# Substitutions in a minibinder against a Nocardia DUF7264 protein

A phenylalanine in a proline-rich loop near the N-terminus marks this site on the target, a DUF7264 domain-containing protein from Nocardia. The starting design was a 90-residue minibinder.

Target sequence: MTTTPLFDPPPVHTLPVSWHGDLIVDFQNVDPDSVDPENPDPLNYDAGVTAYLDIKTSPTPQRFTATIVDSIASIRVESTVADAFAKKTKWAFILSYPGTPSTEIVVANGEIARYDGDT

Starting binder: SIYVKKPNPPKPLELSADDIKKIILGSATVEEAIEKLARAIAKEFGISDSDIDSNIDIELILNSDNRFRLRLRVIKDGFIYRFEFPDQKL

Here is the predicted structure of the unmutated complex.
Amino acid sequence: MTTTPLFDPPPVHTLPVSWHGDLIVDFQNVDPDSVDPENPDPLNYDAGVTAYLDIKTSPTPQRFTATIVDSIASIRVESTVADAFAKKTKWAFILSYPGTPSTEIVVANGEIARYDGDT
Amino acid sequence: SIYVKKPNPPKPLELSADDIKKIILGSATVEEAIEKLARAIAKEFGISDSDIDSNIDIELILNSDNRFRLRLRVIKDGFIYRFEFPDQKL
Repeated sequence: MTTTPLFDPPPVHTLPVSWHGDLIVDFQNVDPDSVDPENPDPLNYDAGVTAYLDIKTSPTPQRFTATIVDSIASIRVESTVADAFAKKTKWAFILSYPGTPSTEIVVANGEIARYDGDT
Repeated sequence: SIYVKKPNPPKPLELSADDIKKIILGSATVEEAIEKLARAIAKEFGISDSDIDSNIDIELILNSDNRFRLRLRVIKDGFIYRFEFPDQKL
């Protein structure tokens, strides 16, 4: 406890992939003050924000740009690319706010899970 | 769908490239410059000096042509903020 930060970290989730399956994921922006955590209130992403899914592949990390419509940021990674993601590869979902310098905010992160028997 | 909490709109970073240049040029070592930068960032984000090591990470690279590049990572209020100053002349 003496050296560990006391901040709430970004949410940690697992993104499942399967052999020959596309990686398709939506990130729903929500009000942090929502009363019902199982049905949180949607909020639109701020105007001018760009959203990315960063996959920490080795040797070169990859970045996928989300398509934002209202409160939903949608990522599609074709299976020909996602088949190469190893299990436990780290990922982060990032919002980039314009500025000088721009501000990037990690709002979710986790690991890739492969559910296709590791062939 | 994965729910992501909407962050408060970030205020512009007050630390400018010129502020960074002044700190680097006024410091005897890279380590001194990093310490001064960390204190400036902590003040801006309301992070106490004792929490700097846990919540502020600075990568300062001084290039051979009197140039610098800087990456900042700040943990505050359950979010990770990242700032990058591209390669610039001192």

Every structure and binding outcome here came from computation, not measurement.

The binder met the target along two strands. Its first strand paired with the backbone of target D26, Q28 and V30, with binder I2 and V4 resting against target F27. In the following loop, binder P7 and P10 lay against target Y97 and I105. Its fourth strand paired with target E104 and V106, while binder N55 and I75 touched the loop phenylalanine, target F7.

A script chose the substitutions, building each candidate on the baseline, the best design up to that point. All substitutions were in the binder.

## Candidate 1: P7W and R82L

Predicted affinity following P7W and R82L turned out far lower. Binder P7 had nestled among target L95, Y97, I105 and V107, and binder R82 had paired with target E104. The candidate could not be placed reliably, so its contacts were unknown. Tryptophan may have been too bulky for the proline's niche, although R82L could have contributed.

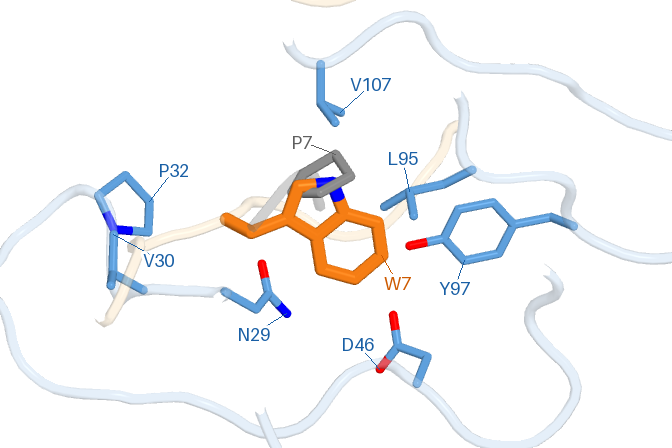
P7W laid onto the earlier pose near target L95, Y97 and V107, with the old side chain gray, the new one orange and target residues blue. Dashes in these pictures mark polar contacts in a single prediction; the discussion ignores those that don't recur across predictions.

## Candidate 2: Y3F and K6R

Of the baseline and the Y3F, K6R candidate, the better predicted binder was the baseline. Binder F3 kept the tyrosine's contacts with target Q28, V30 and P40. Binder R6, however, lost the lysine's salt bridge to target D46 and its hydrogen bonds to the backbone of target V30 and N44. That made K6R the likelier cause, since arginine preserves the charge but changes its geometry.

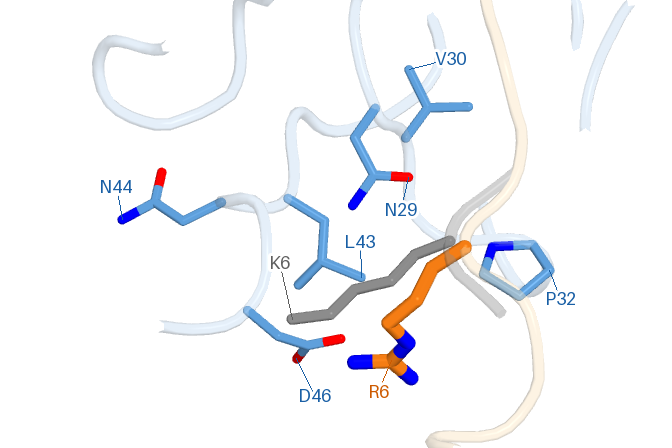
K6R beside target N29, L43, N44 and D46.

## Candidate 3: K76R and R82I

K76R with R82I gave a binder predicted to be tighter than the baseline. Binder R82 had held a positive charge near target K56. Isoleucine removed that likely repulsion while keeping the packing and backbone bond with target E104. Binder R76 also reached target F7, where lysine had made no lasting contact. Either change could have helped, and both were carried forward.

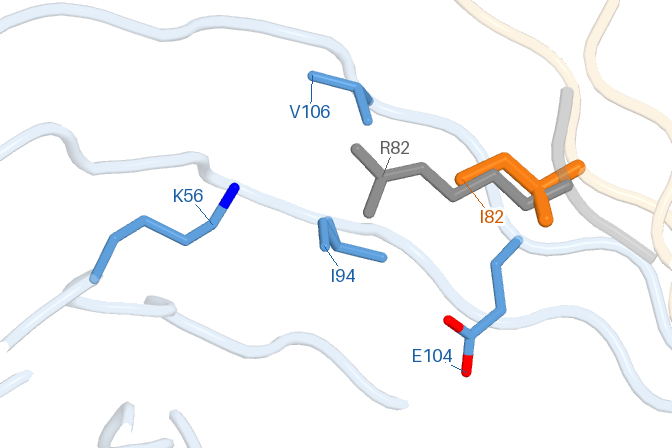
R82I with target K56, I94, E104 and V106.

## Candidate 4: F79G and E84P

The modelled effect of F79G and E84P was to improve binding. Binder E84 had only grazed target P101, whereas P84 settled against target E104. Removing a negative charge near that glutamate plausibly helped. Glycine gave up binder F79's packing against target I105 and V107, so that ring was apparently dispensable here. Both substitutions joined the baseline.

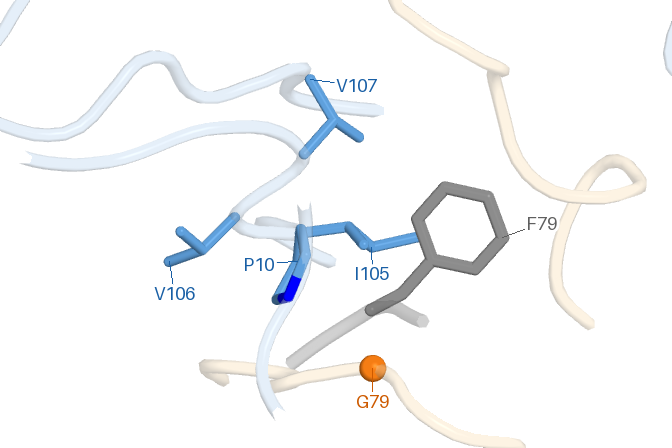
F79G near target P10, I105, V106 and V107.

## Candidate 5: I2H and K5W

The I2H, K5W candidate was expected to bind far less tightly than the baseline. The binder shifted, and its H2 met target D26 and Q28 in place of isoleucine's packing partners, target H13, V25 and F27. Backbone pairing at position 2 disappeared, and binder V4 lost target F27. Binder position 5 moved from target V30 and P32 to V107. The displaced first strand probably explained the loss.

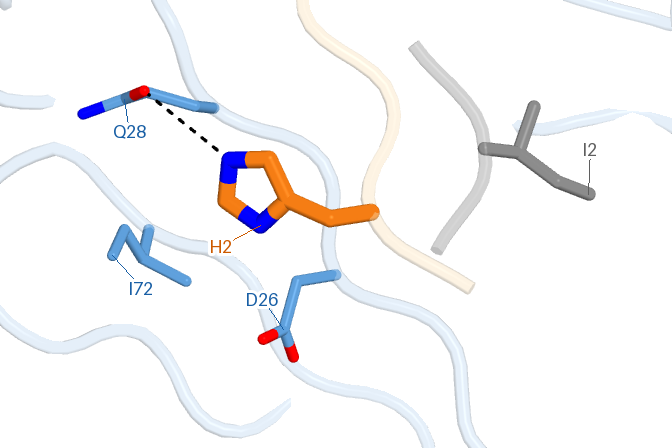
I2H near target D26, Q28 and I72, with the old binder laid onto the new pose.

## Candidate 6: Y3P and P84E

Computed affinity after Y3P and P84E came out much lower. Binder P3 kept target V30 but lost Q28, and the restored E84 no longer touched target E104. Proline lacks an amide hydrogen and often distorts a paired strand, so it may have suited position 3 poorly, but the two effects could not be separated.

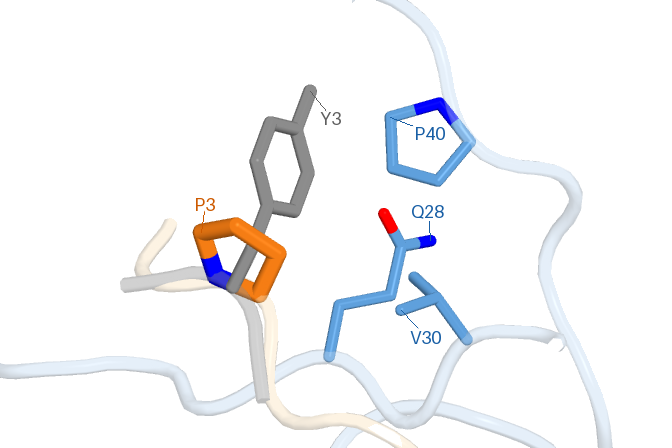
Y3P alongside target Q28, V30 and P40.

## Candidate 7: V4I and P84E

Between the baseline and the V4I, P84E candidate, the predictions favored the baseline by a wide margin. Binder I4 retained target F27, F93 and V107 but lost packing against N29 and Y45, suggesting a pocket sized for valine. Binder E84 traded packing against target E104 for a backbone bond with S102, and binder I80 lost its backbone bond to target V106. Both reversions to E84 thus fared badly, though neither was tested alone.

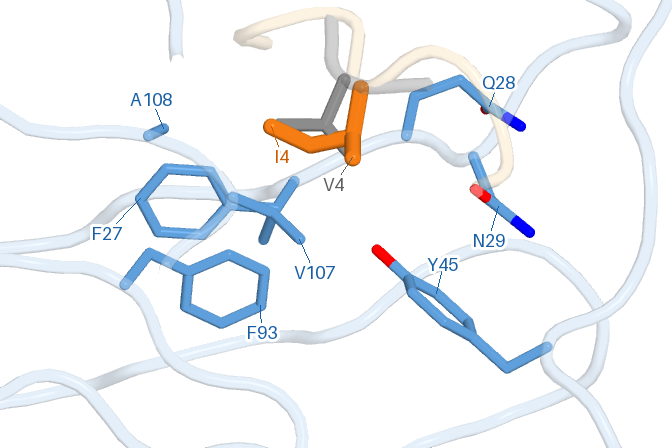
V4I among target F27, Y45, F93 and V107.

## Candidate 8: G78M and I82N

G78M with I82N yielded a binder modelled as far looser than the baseline. Binder M78 merely brushed target F7 and D8, much as glycine had brushed target P9 and P10. Binder N82 kept the backbone bond to target E104 but lost the packing. Asparagine, polar and a poor strand former, was probably a weak replacement for isoleucine.

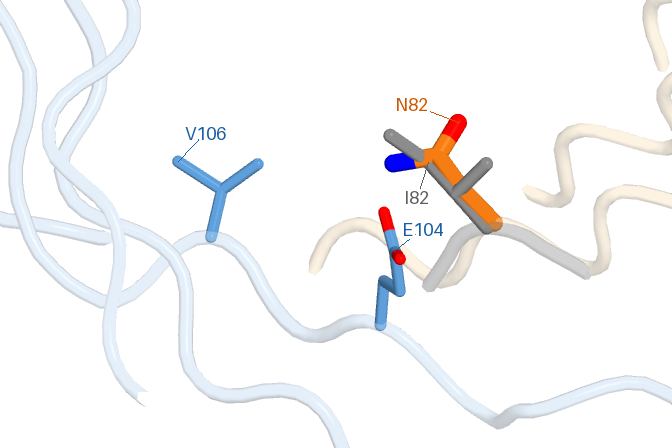
I82N next to target E104 and V106.

## Candidate 9: K5W and P10N

What K5W and P10N did to predicted binding was reduce it sharply. Binder W5 kept the lysine's contacts with target V30 and P32, but binder N10 let go of target Y97, T103 and I105. Binder V4 also lost packing against target N29 and Y45. Losing the proline's rigid, nonpolar ring seemed the most direct explanation.

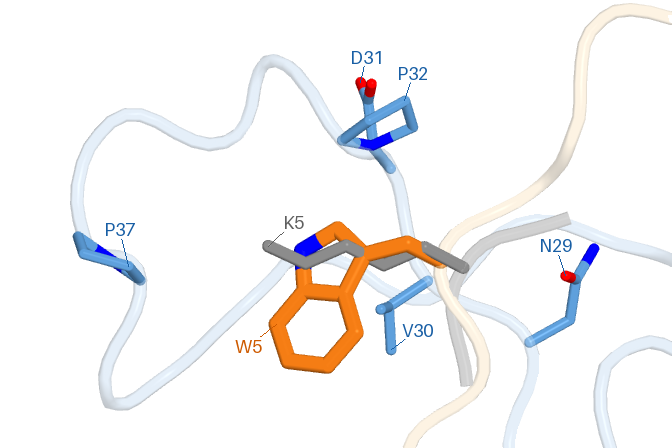
K5W near target V30, D31 and P32.

## Candidate 10: I2S and S54I

With I2S and S54I, the design was predicted to hold the target much less tightly, and no dependable pose emerged. Binder S54, in a helix, had made no lasting contact in the baseline, while binder I2 had lain against target H13, V25 and F27. A small, polar serine presumably could not cover that patch.

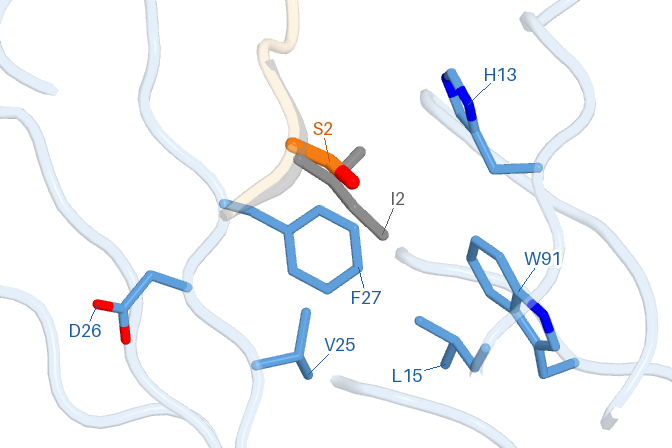
I2S with target H13, L15, V25 and F27.

## Candidate 11: P9V and I75D

Modelled affinity following P9V and I75D was lower. Binder P9 had rested against target D46, which valine scarcely reached, and binder D75 lost isoleucine's contact with target F7. A more flexible loop or an unwelcome negative charge could each have been responsible.

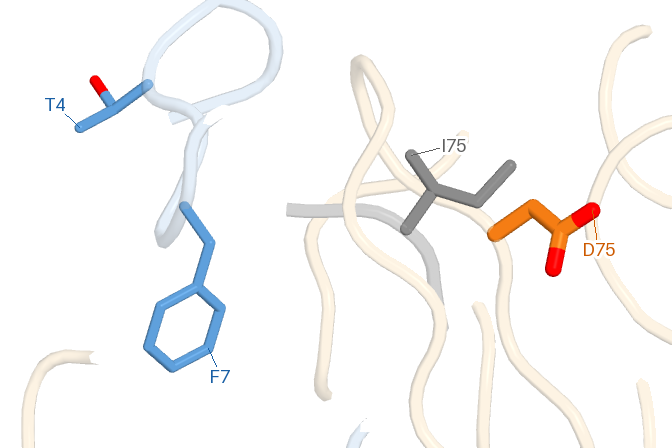
I75D beside target T4 and F7.

## Candidate 12: I2H and P10M

Of the baseline and the I2H, P10M candidate, the baseline was by far the stronger predicted binder. This time binder H2 kept its backbone pairing and target H13 and F27, exchanging V25 for L15. Binder M10 touched the same residues as proline had. These modest differences did not explain so large a drop, though histidine's polarity or methionine's flexibility may have mattered.

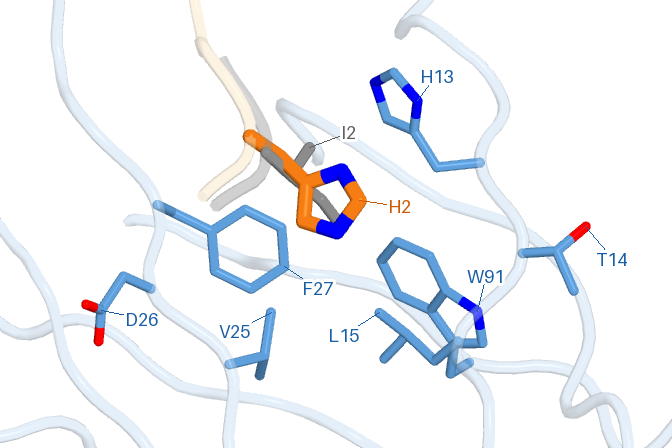
I2H among target H13, L15, V25 and F27.

## Candidate 13: D57T and R73N

D57T with R73N produced a binder computed to be looser than the baseline. Neither strand position held a stable target contact before or after. Elsewhere, binder K6 lost packing against target D46 but gained hydrogen bonds to target V30 and N44. The contacts offered no clear explanation.

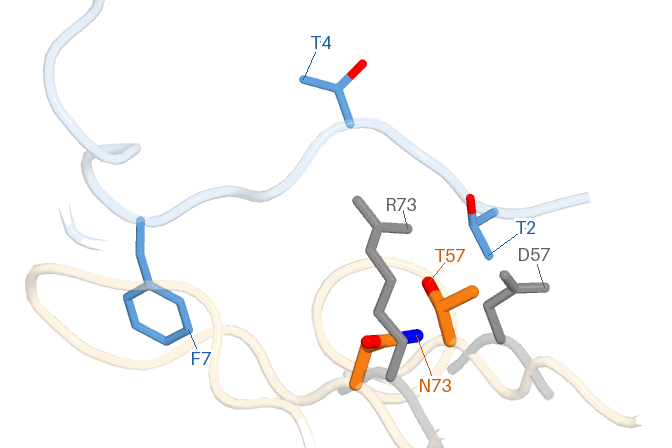
D57T and R73N with target T2, T4 and F7.

## Candidate 14: I80V and I82L

The effect of I80V and I82L was to reduce predicted binding. Binder V80 still paired and packed with target V106, as binder L82 did with target E104, so the contacts alone did not account for it. Valine offers less surface and leucine lacks the beta branch that favors strands, which may have loosened the fit.

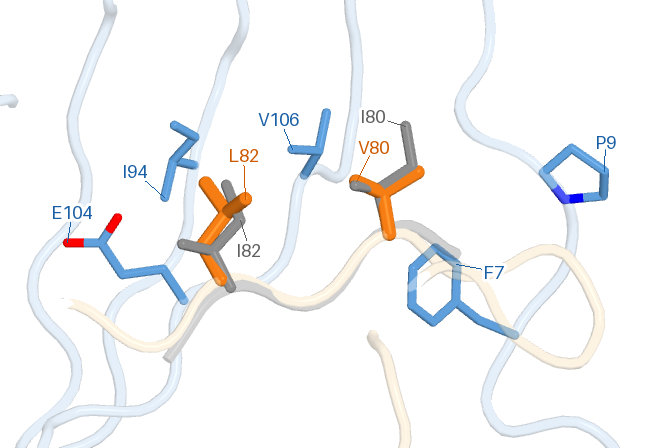
I80V and I82L near target I94, E104 and V106.

## Candidate 15: I75K and Y81I

The I75K, Y81I candidate was expected to bind more tightly than the baseline. Binder Y81 had touched target I105, whereas I81 lay against target F7 and T103. Binder K75 lost target F7, just as D75 had, so isoleucine at 81 may have taken over that job. Binder P7 gained target L95 and binder K6 regained bonds to target V30 and N44, but those shifts had also appeared in losing candidates. Both substitutions were carried forward.

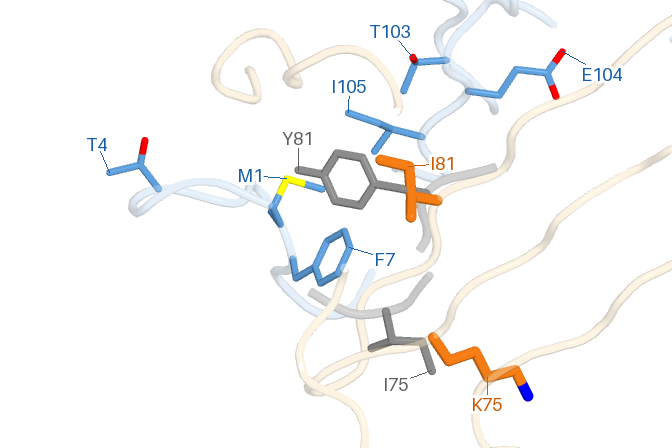
Y81I and I75K with target F7, T103 and I105.

## Candidate 16: K11W and G78L

Predicted affinity after K11W and G78L turned out far lower. Binder K11 had touched target T2, and binder G78 had skimmed target P9 and P10. Without a trustworthy pose, the new contacts were unknown. Bulky side chains may have crowded these loops, or the turn at 78 may have needed glycine's flexibility.

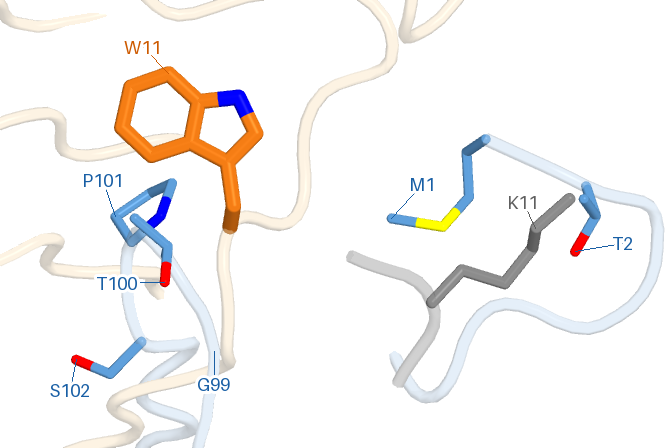
K11W laid onto the earlier pose near target M1, T2 and P101.

## The final design

The best design was candidate 15, carrying I75K, K76R, F79G, Y81I, R82I and E84P. It was predicted to bind far better than the start, with a confidently modelled interface.

Final binder: SIYVKKPNPPKPLELSADDIKKIILGSATVEEAIEKLARAIAKEFGISDSDIDSNIDIELILNSDNRFRLRLRVKRDGGIIIFPFPDQKL

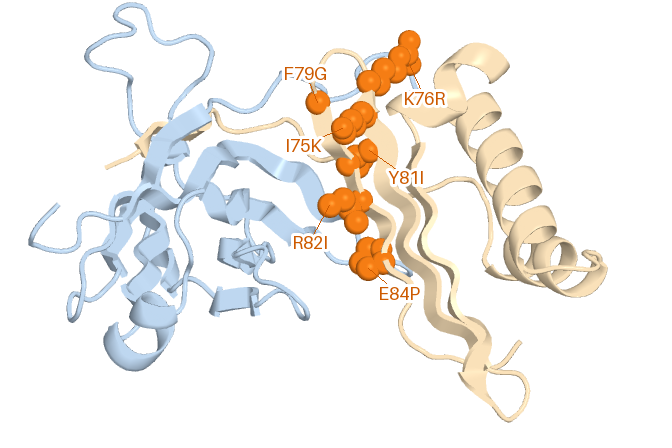
The whole final complex, with the target pale blue, the binder pale orange and side chains that differ from the start as orange spheres.

## What this target wanted from a binder

Because substitutions came in pairs, preferences at single positions remained inferences. The predictions favored a first strand paired with target D26, Q28 and V30, with isoleucine at binder position 2 against target V25 and F27, an aromatic ring at 3, and valine at 4 among target F27, Y45 and F93. In the next loop, they favored binder K6 bridging to target D46, and compact prolines at binder 7 and 10 over target L95, Y97 and I105.

Along the binder's fourth strand, they favored isoleucines at 80, 81 and 82, pairing with target V106 and E104 and covering target F7. Beyond these, binder P84 met target E104, and binder F83 and F85 met target P101.

The predictions went against designs with polar residues at binder position 2, proline at 3, replacements for the loop prolines, or bulk at 78. They also favored keeping positive charge off binder position 82, near target K56, and negative charge off binder position 84, near target E104.